# Mutations in a minibinder against Kosakonia CdiA

The target is the toxin CdiA from Kosakonia, and the sequence used here may be a single domain of it. Its binding site is a largely hydrophobic surface formed by helices, with a few charged residues.

Target sequence: MRELNTQEIAAVSGASLASIGSFLGFQAGNLADFITSKIGLSTNFGSYTSQIGTGIGQLFSLNFTDAKANITNGYNGLVSAIITAVGSFFKE

Starting binder, 89 residues in three helices: PSEEEVENLIDKAVAAIILALILVVAMAKLKKAKKHGPKKAKKEYLKVIKEEKKKLKKIYKGDPSMDKRINAAVDFTNNVIDEEVKKLQ

A model of the two together, with the target as the first chain:
Amino acid sequence: MRELNTQEIAAVSGASLASIGSFLGFQAGNLADFITSKIGLSTNFGSYTSQIGTGIGQLFSLNFTDAKANITNGYNGLVSAIITAVGSFFKE
Amino acid sequence: PSEEEVENLIDKAVAAIILALILVVAMAKLKKAKKHGPKKAKKEYLKVIKEEKKKLKKIYKGDPSMDKRINAAVDFTNNVIDEEVKKLQ
Repeated sequence: MRELNTQEIAAVSGASLASIGSFLGFQAGNLADFITSKIGLSTNFGSYTSQIGTGIGQLFSLNFTDAKANITNGYNGLVSAIITAVGSFFKE
Repeated sequence: PSEEEVENLIDKAVAAIILALILVVAMAKLKKAKKHGPKKAKKEYLKVIKEEKKKLKKIYKGDPSMDKRINAAVDFTNNVIDEEVKKLQ
């Protein structure tokens, strides 16, 4: 079975690479949010990882301006959310 | 944007996602250790992170980009944990 590369997947599905990246990023962040909810923390990692995923997809689509903005903003938001979650975890 | 800028953005993004997943798994595993105080919880956290780092390094053996990203994620989480535990003392 031949592996499909990113270009072939996009062509076959008709979906944008930004949409694919957004979906995959959202799922990863939602998993983290689910785990933190089980330990009593309310987090929004999914919103930031979705934004990062959008930017990665835009990068592969050669939309460098939007990719840079989304990756930078999503990264900064995720880092902030991580620091907050760690602080909350150790405070109780 | 330069090729270096693009690679740095990807590195930061991937490292941050790795960090988030490692961190929340470690916190879930260490919920019980928290009742023994922040110093013990930090010690157990660092053990879990070292184990997760080793697993990821094995999976991505021979991949220098992933090696760099894993190292950055682990260093960041260790620094965050250290700083947050210091605030409780």

Binder helix 1 runs across the site, from a salt bridge between its Glu5 and target Lys68 to a hydrogen bond between its Lys34 and the backbone of target Phe89. Binder helix 3 lies along the target from Val79 to Lys91.

Every structure and binding outcome described here is predicted by computation, not measured. Each mutant is made from, and compared with, the best design so far, initially the starting binder. All mutations are in the binder.

## 1. Methionine in place of Val25

Given methionine in place of Val25, the model would expect essentially unaltered binding. Both side chains only graze target Ile35 from helix 1, so the extra length appears to find nothing to pack against. Val25 stays.

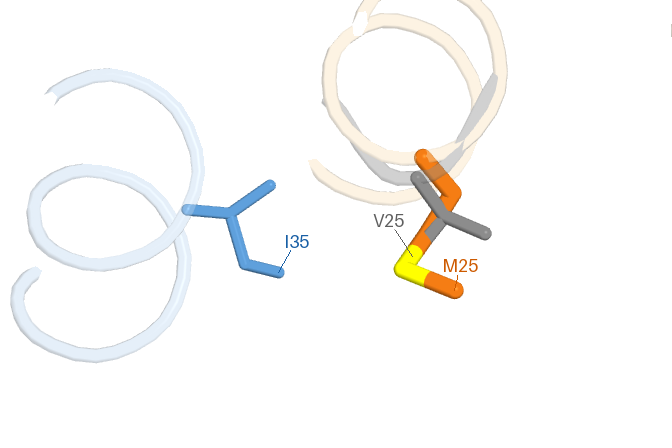
Methionine (orange) in place of binder Val25 (gray), with target Ile35 in blue. Only one of the repeated predictions is pictured each time, with dashes for its possible hydrogen bonds; a bond that most other predictions lack is treated as absent in the text.

## 2. Phenylalanine in place of Met27

The prediction for phenylalanine in place of Met27: probably no real difference in affinity. Methionine, in helix 1, rests on target Ile39 and Phe89, and the ring also reaches Leu41, Ala85 and Val86. Losses elsewhere may offset this, including the salt bridge from binder Lys34 to target Glu92. Met27 stays.

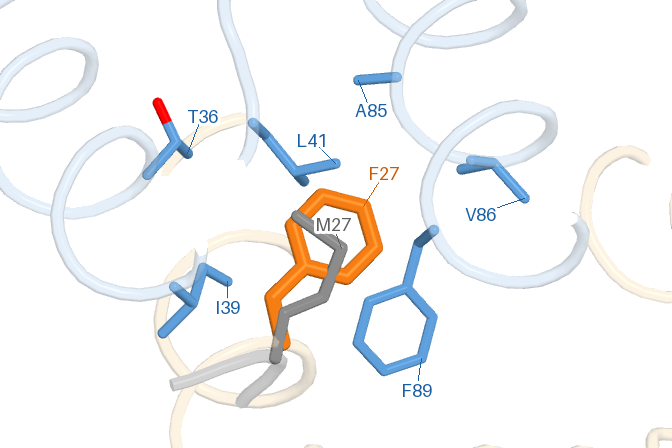
Phenylalanine in place of Met27, with target Ile39, Leu41, Ala85, Val86 and Phe89.

## 3. Leucine in place of Glu84

The mutant with leucine in place of Glu84 shows little change in predicted binding. This helix 3 position keeps its contact with target Val86 and trades Gly87 for Phe90. Leucine suits those hydrophobic neighbours, but binder Lys34 and Phe76 lose target Glu92 and Val79 respectively, perhaps cancelling any benefit. Glu84 stays.

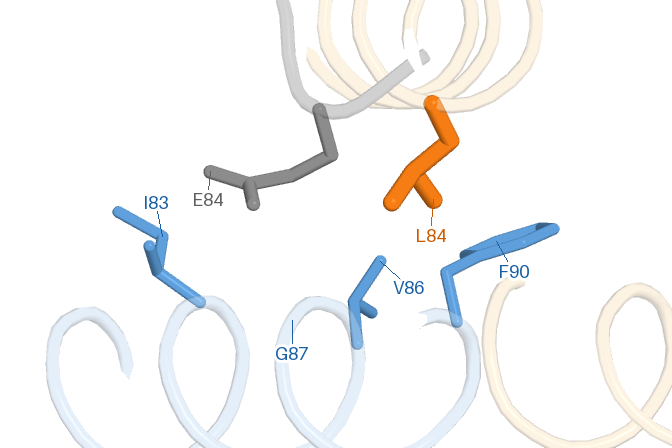
Leucine in place of Glu84, with target Ile83, Val86, Gly87 and Phe90.

## 4. Alanine in place of Val24

With alanine in place of Val24, binding is expected to improve greatly. Valine, in helix 1, meets target Ala32, Ile35, Thr36 and Phe45, while alanine keeps only the first two. However, binder Ile17, Ala20 and Met27 now reach target Thr49, Leu78 and Leu41 respectively. The branched valine plausibly props the surfaces apart, and a lone methyl group lets the helix settle. This becomes the best design so far.

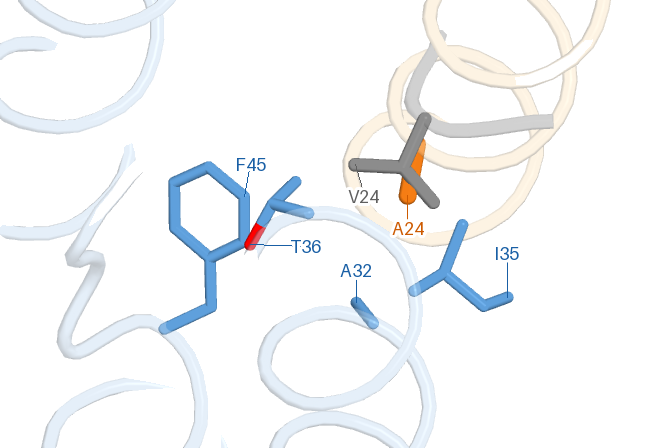
Alanine in place of Val24, with target Ala32, Ile35, Thr36 and Phe45.

## 5. Methionine in place of Tyr45

Methionine in place of Tyr45 probably makes no real difference to modelled affinity. Tyrosine, in helix 2, has no consistent partner on the target, whereas flexible methionine lies against target Phe89 and Phe90. Binder Ala13, Ala20 and Ile81 each give up some packing, which may even things out. Tyr45 stays.

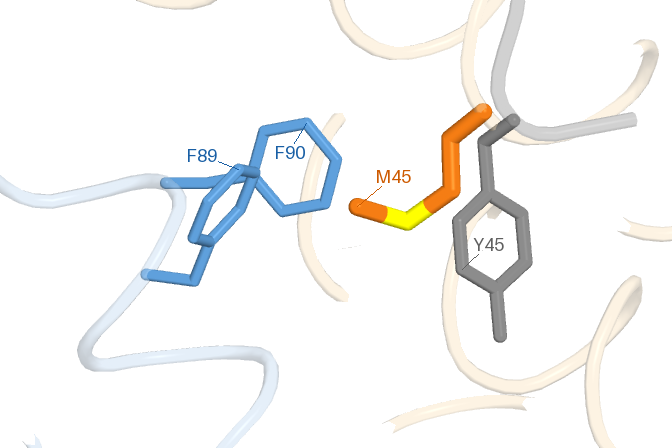
Methionine in place of Tyr45, with target Phe89 and Phe90.

## 6. Isoleucine in place of Ala13

The mutant with isoleucine in place of Ala13 shows far poorer predicted binding. Alanine, in helix 1, tucks against target Ile56 and Ile71. With isoleucine, the binder cannot be placed reliably on the target, suggesting too little room for a branched side chain, even a hydrophobic one. Ala13 stays.

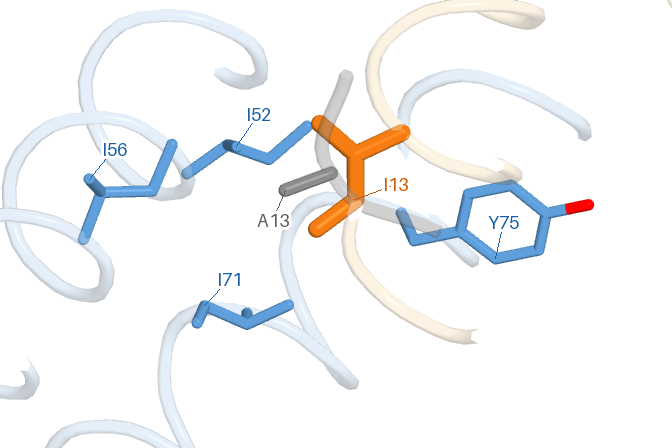
Isoleucine in place of Ala13, with target Ile52, Ile56, Ile71 and Tyr75.

## 7. Glycine in place of Ala13

Given glycine in place of Ala13, the model would expect much the same binding. Glycine gives up target Ile56 and Ile71 and only brushes Ile52, while binder Ala20 gains target Phe45. The alanine methyl group therefore seems dispensable, but the mutation is not carried forward.

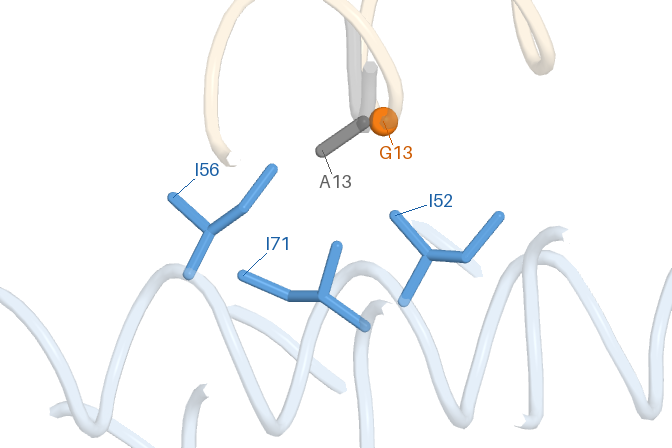
Glycine in place of Ala13, with target Ile52, Ile56 and Ile71.

## 8. Glutamate in place of Ala13

The prediction for glutamate in place of Ala13: probably a large loss in affinity. No dependable bound arrangement emerges. Glutamate would bring both bulk and an unpaired charge to alanine's spot against target Ile56 and Ile71, and either could be costly. Ala13 stays.

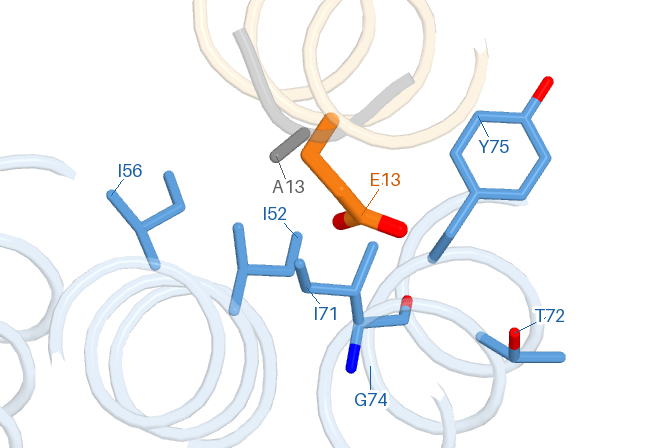
Glutamate in place of Ala13, with target Ile52, Ile56, Ile71 and Tyr75.

## 9. Tryptophan in place of Ala13

The mutant with tryptophan in place of Ala13 shows much weaker computed binding. Its position on the target is again uncertain. The large indole ring probably cannot fit where alanine meets target Ile56 and Ile71. Ala13 stays.

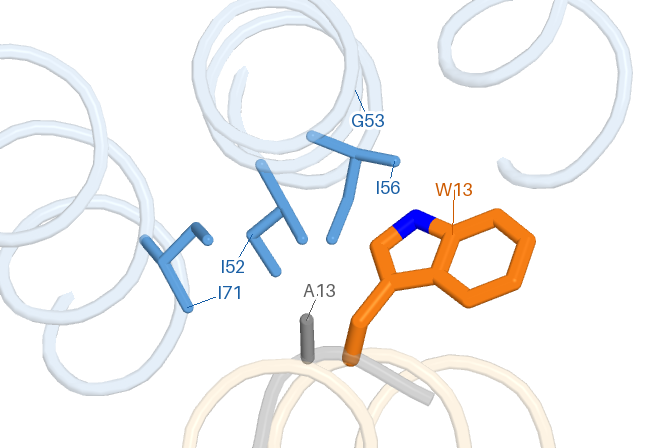
Tryptophan in place of Ala13, with target Ile52, Gly53, Ile56 and Ile71.

## 10. Valine in place of Lys34

With valine in place of Lys34, binding is expected to diminish. Lysine, in helix 1, touches target Phe89 and Glu92 and donates a hydrogen bond to the Phe89 backbone. Valine contacts target Phe89 and Phe90, but its side chain cannot form that bond. This is a likely cause, although packing also shifts further along the helix. Lys34 stays.

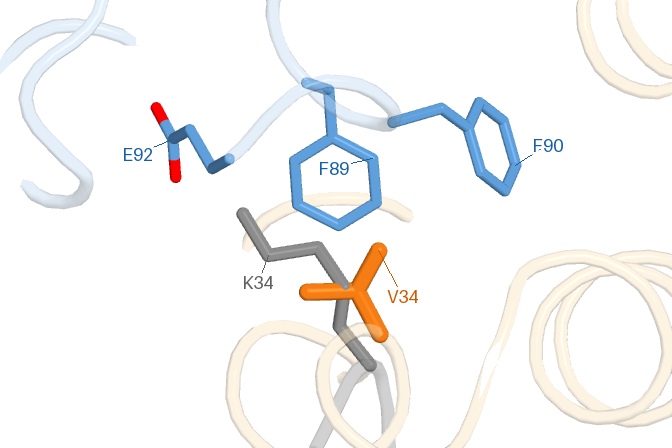
Valine in place of Lys34, with target Phe89, Phe90 and Glu92.

## 11. Mutations at positions 24, 31 and 42

The prediction for glutamate in place of Ala24, arginine in place of Lys31 and valine in place of Lys42: probably a large drop in affinity. Beforehand, binder Ala24 sits on target Ala32 and Ile35, binder Lys31 lies on target Ile39, and binder Lys42 skims target Phe90. The mutant gives no trustworthy complex. A bulky, charged residue at position 24 is the natural suspect, but its effect is not isolated. None of the mutations is kept.

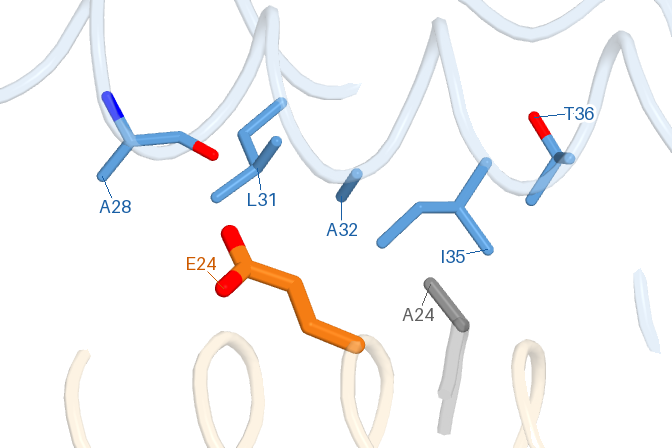
Glutamate in place of Ala24, with target Ala28, Leu31, Ala32, Ile35 and Thr36.

## 12. Valine in place of Leu30

The mutant with valine in place of Leu30 shows far better predicted binding. Either residue meets target Phe89 from helix 1. Binder Leu23 gains target Phe45, and binder Ile81 loses target Val86. A shorter side chain may sit more comfortably beside the aromatic ring, but the contacts do not explain so large a gain. This becomes the best design so far, carrying Ala24 and Val30.

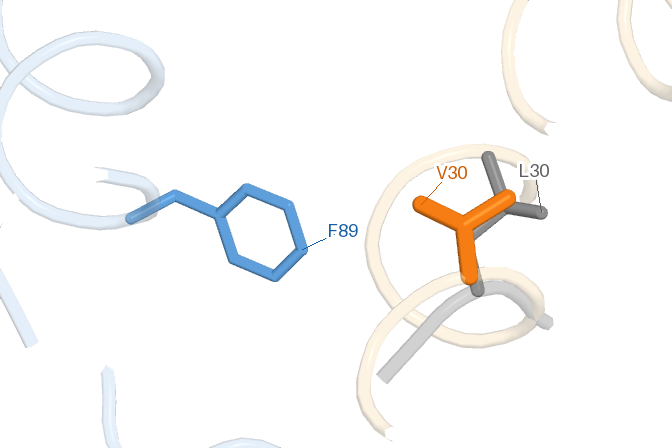
Valine in place of Leu30, with target Phe89.

## 13. Methionine in place of Tyr45, alongside Val30

Given methionine in place of Tyr45 on this new background, the model would expect roughly unaltered binding. Unlike tyrosine, methionine again engages target Phe89 and Phe90, and binder Lys42 also settles on the latter. Losses elsewhere, including the salt bridge from binder Glu5 to target Lys68, may balance this. Tyr45 stays.

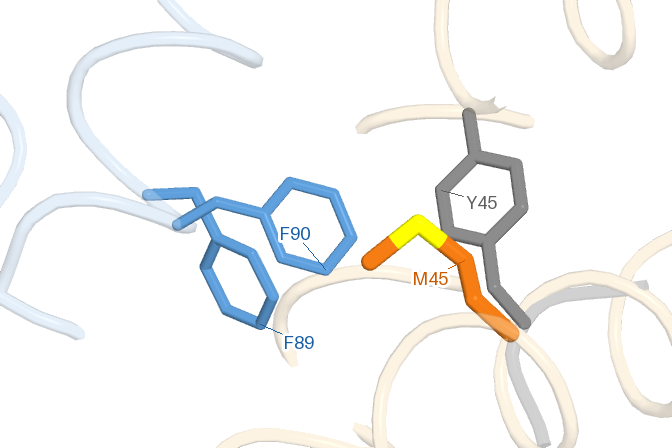
Methionine in place of Tyr45, with target Phe89 and Phe90.

## 14. Mutations at positions 25, 28 and 84

Lysine in place of Val25, serine in place of Ala28 and phenylalanine in place of Glu84 together probably lower modelled affinity. Positions 25 and 28 remain in glancing contact with target Ile35. Phenylalanine keeps target Val86 and Gly87 and adds Ile83, but binder Val80 and Val85 lose target Ile83 and Phe90, and binder Lys34 loses its salt bridge. The ring may crowd its neighbours, or the new polar groups may suit the hydrophobic rim poorly. None of the mutations is kept.

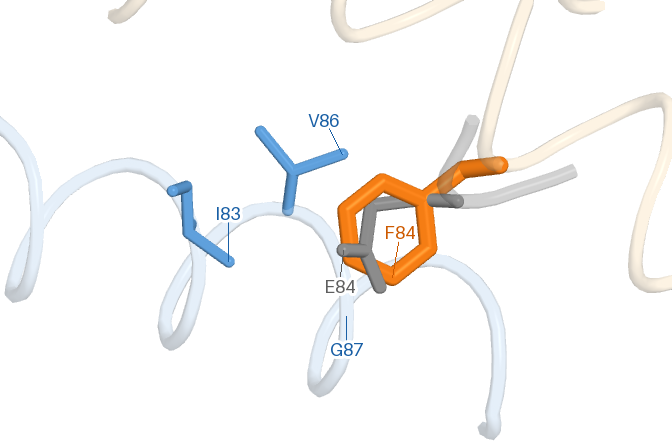
Phenylalanine in place of Glu84, with target Ile83, Val86 and Gly87.

## 15. Mutations at positions 24, 30 and 34

The mutant with leucine in place of Ala24, leucine in place of Val30 and tyrosine in place of Lys34 shows far poorer predicted binding. Its complex is too uncertain to give contacts. The mutations add bulk against target Ala32 and Ile35, reverse the favorable change beside target Phe89, and remove the lysine's hydrogen bond and its salt bridge to target Glu92. Any of them could contribute, and none is kept.

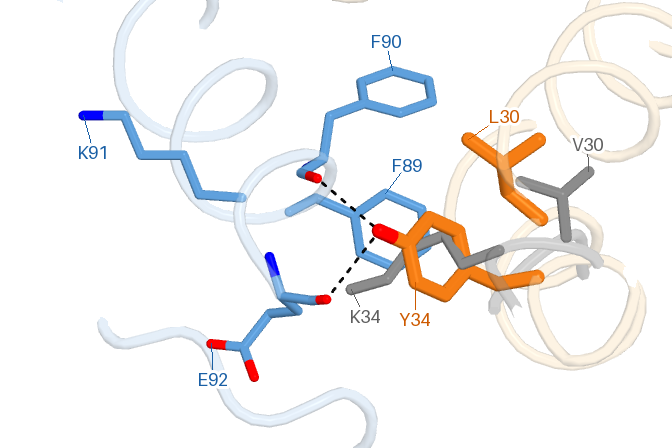
Tyrosine in place of Lys34 and leucine in place of Val30, with target Phe89, Phe90, Lys91 and Glu92.

## 16. Leucine in place of Ala13

With leucine in place of Ala13, binding is expected to weaken. Leucine keeps target Ile56 and Ile71 and adds Ile52 and Tyr75. Nearby, however, binder Glu5 and Leu9 lose target Lys68, and binder Val6 loses target Leu59. The larger side chain appears to make room for itself by displacing the start of helix 1. Ala13 stays.

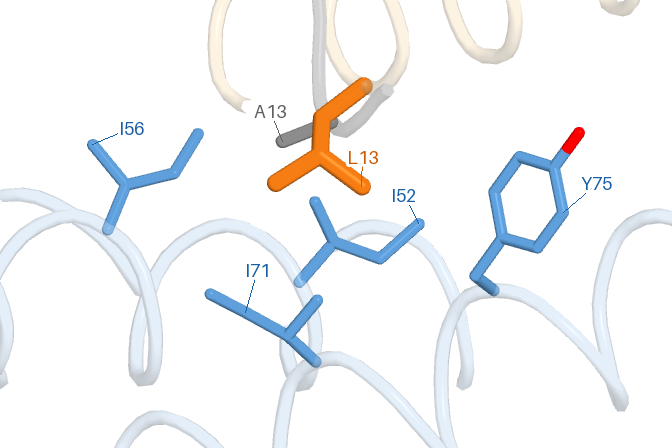
Leucine in place of Ala13, with target Ile52, Ile56, Ile71 and Tyr75.

## 17. Mutations at positions 13, 19 and 45

The prediction for glycine in place of Ala13, alanine in place of Leu19 and methionine in place of Tyr45: probably a gain in affinity. Glycine exchanges target Ile56 and Ile71 for a light touch on Ile52. Alanine only just reaches target Ile82, where leucine packed, and methionine adds target Phe89 and Phe90.

Helix 1 also changes partners. Binder Ile17 gains target Ile52, and binder Ala20 leaves target Leu78 to take over target Phe45 and Ile82 from binder Leu23. Smaller side chains may let the helix reseat, but no single mutation can be credited: Gly13 and Met45 each make little difference alone in earlier mutants, and Ala19 is never tested alone. All three are kept.

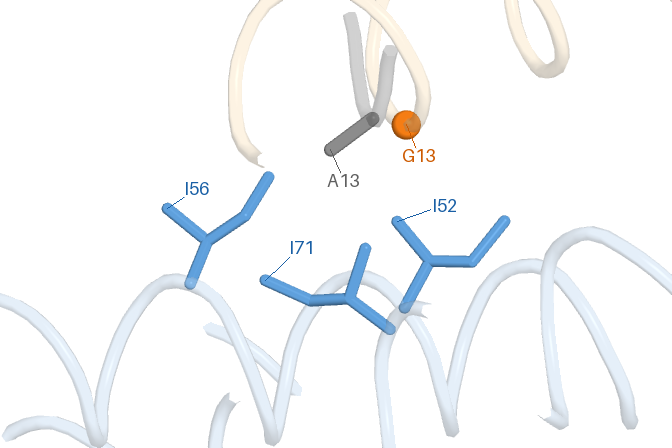
Glycine in place of Ala13, with target Ile52, Ile56 and Ile71.

## What the predictions favor

Mutant 17 is the best design overall, with far better predicted binding than the start and a confidently modelled interface. It carries Gly13, Ala19, Ala24, Val30 and Met45.

Final sequence: PSEEEVENLIDKGVAAIIAALILAVAMAKVKKAKKHGPKKAKKEMLKVIKEEKKKLKKIYKGDPSMDKRINAAVDFTNNVIDEEVKKLQ

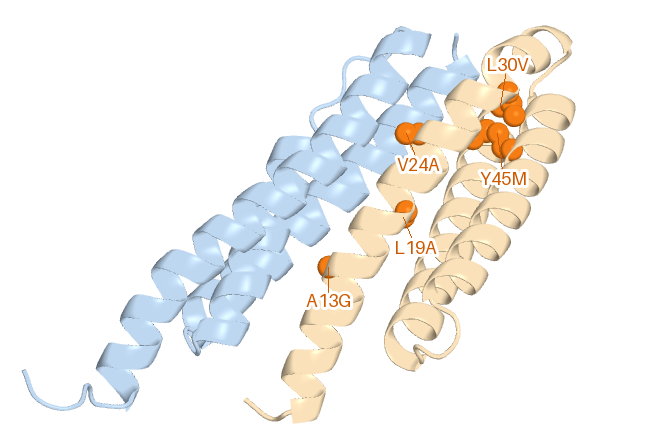
The final complex, with the target pale blue, the binder pale orange and the side chains that differ from the start as orange spheres.

The predictions favor a long, close-fitting hydrophobic face. Binder Val6, Leu9 and Ile10 gather around target Leu59. Binder Ile17, Leu21 and Met27 continue the strip across target Ile52, Leu31 and Phe89. Binder Phe76 and Val80 cover target Val79 and Ile83, while binder Met45, Ile81, Val85 and Leu88 surround target Phe90.

Within that binder face, the predictions prefer compact residues: alanine or glycine at 13, alanine at 24 and valine over leucine at 30. They also favor keeping Lys34, probably for its hydrogen bond to the target backbone. Larger or more hydrophobic side chains at 25, 27 and 84 bring no predicted benefit alone, even when they touch more of the target. The main things to avoid are bulk at 13 and 24 and, probably, charge at either position.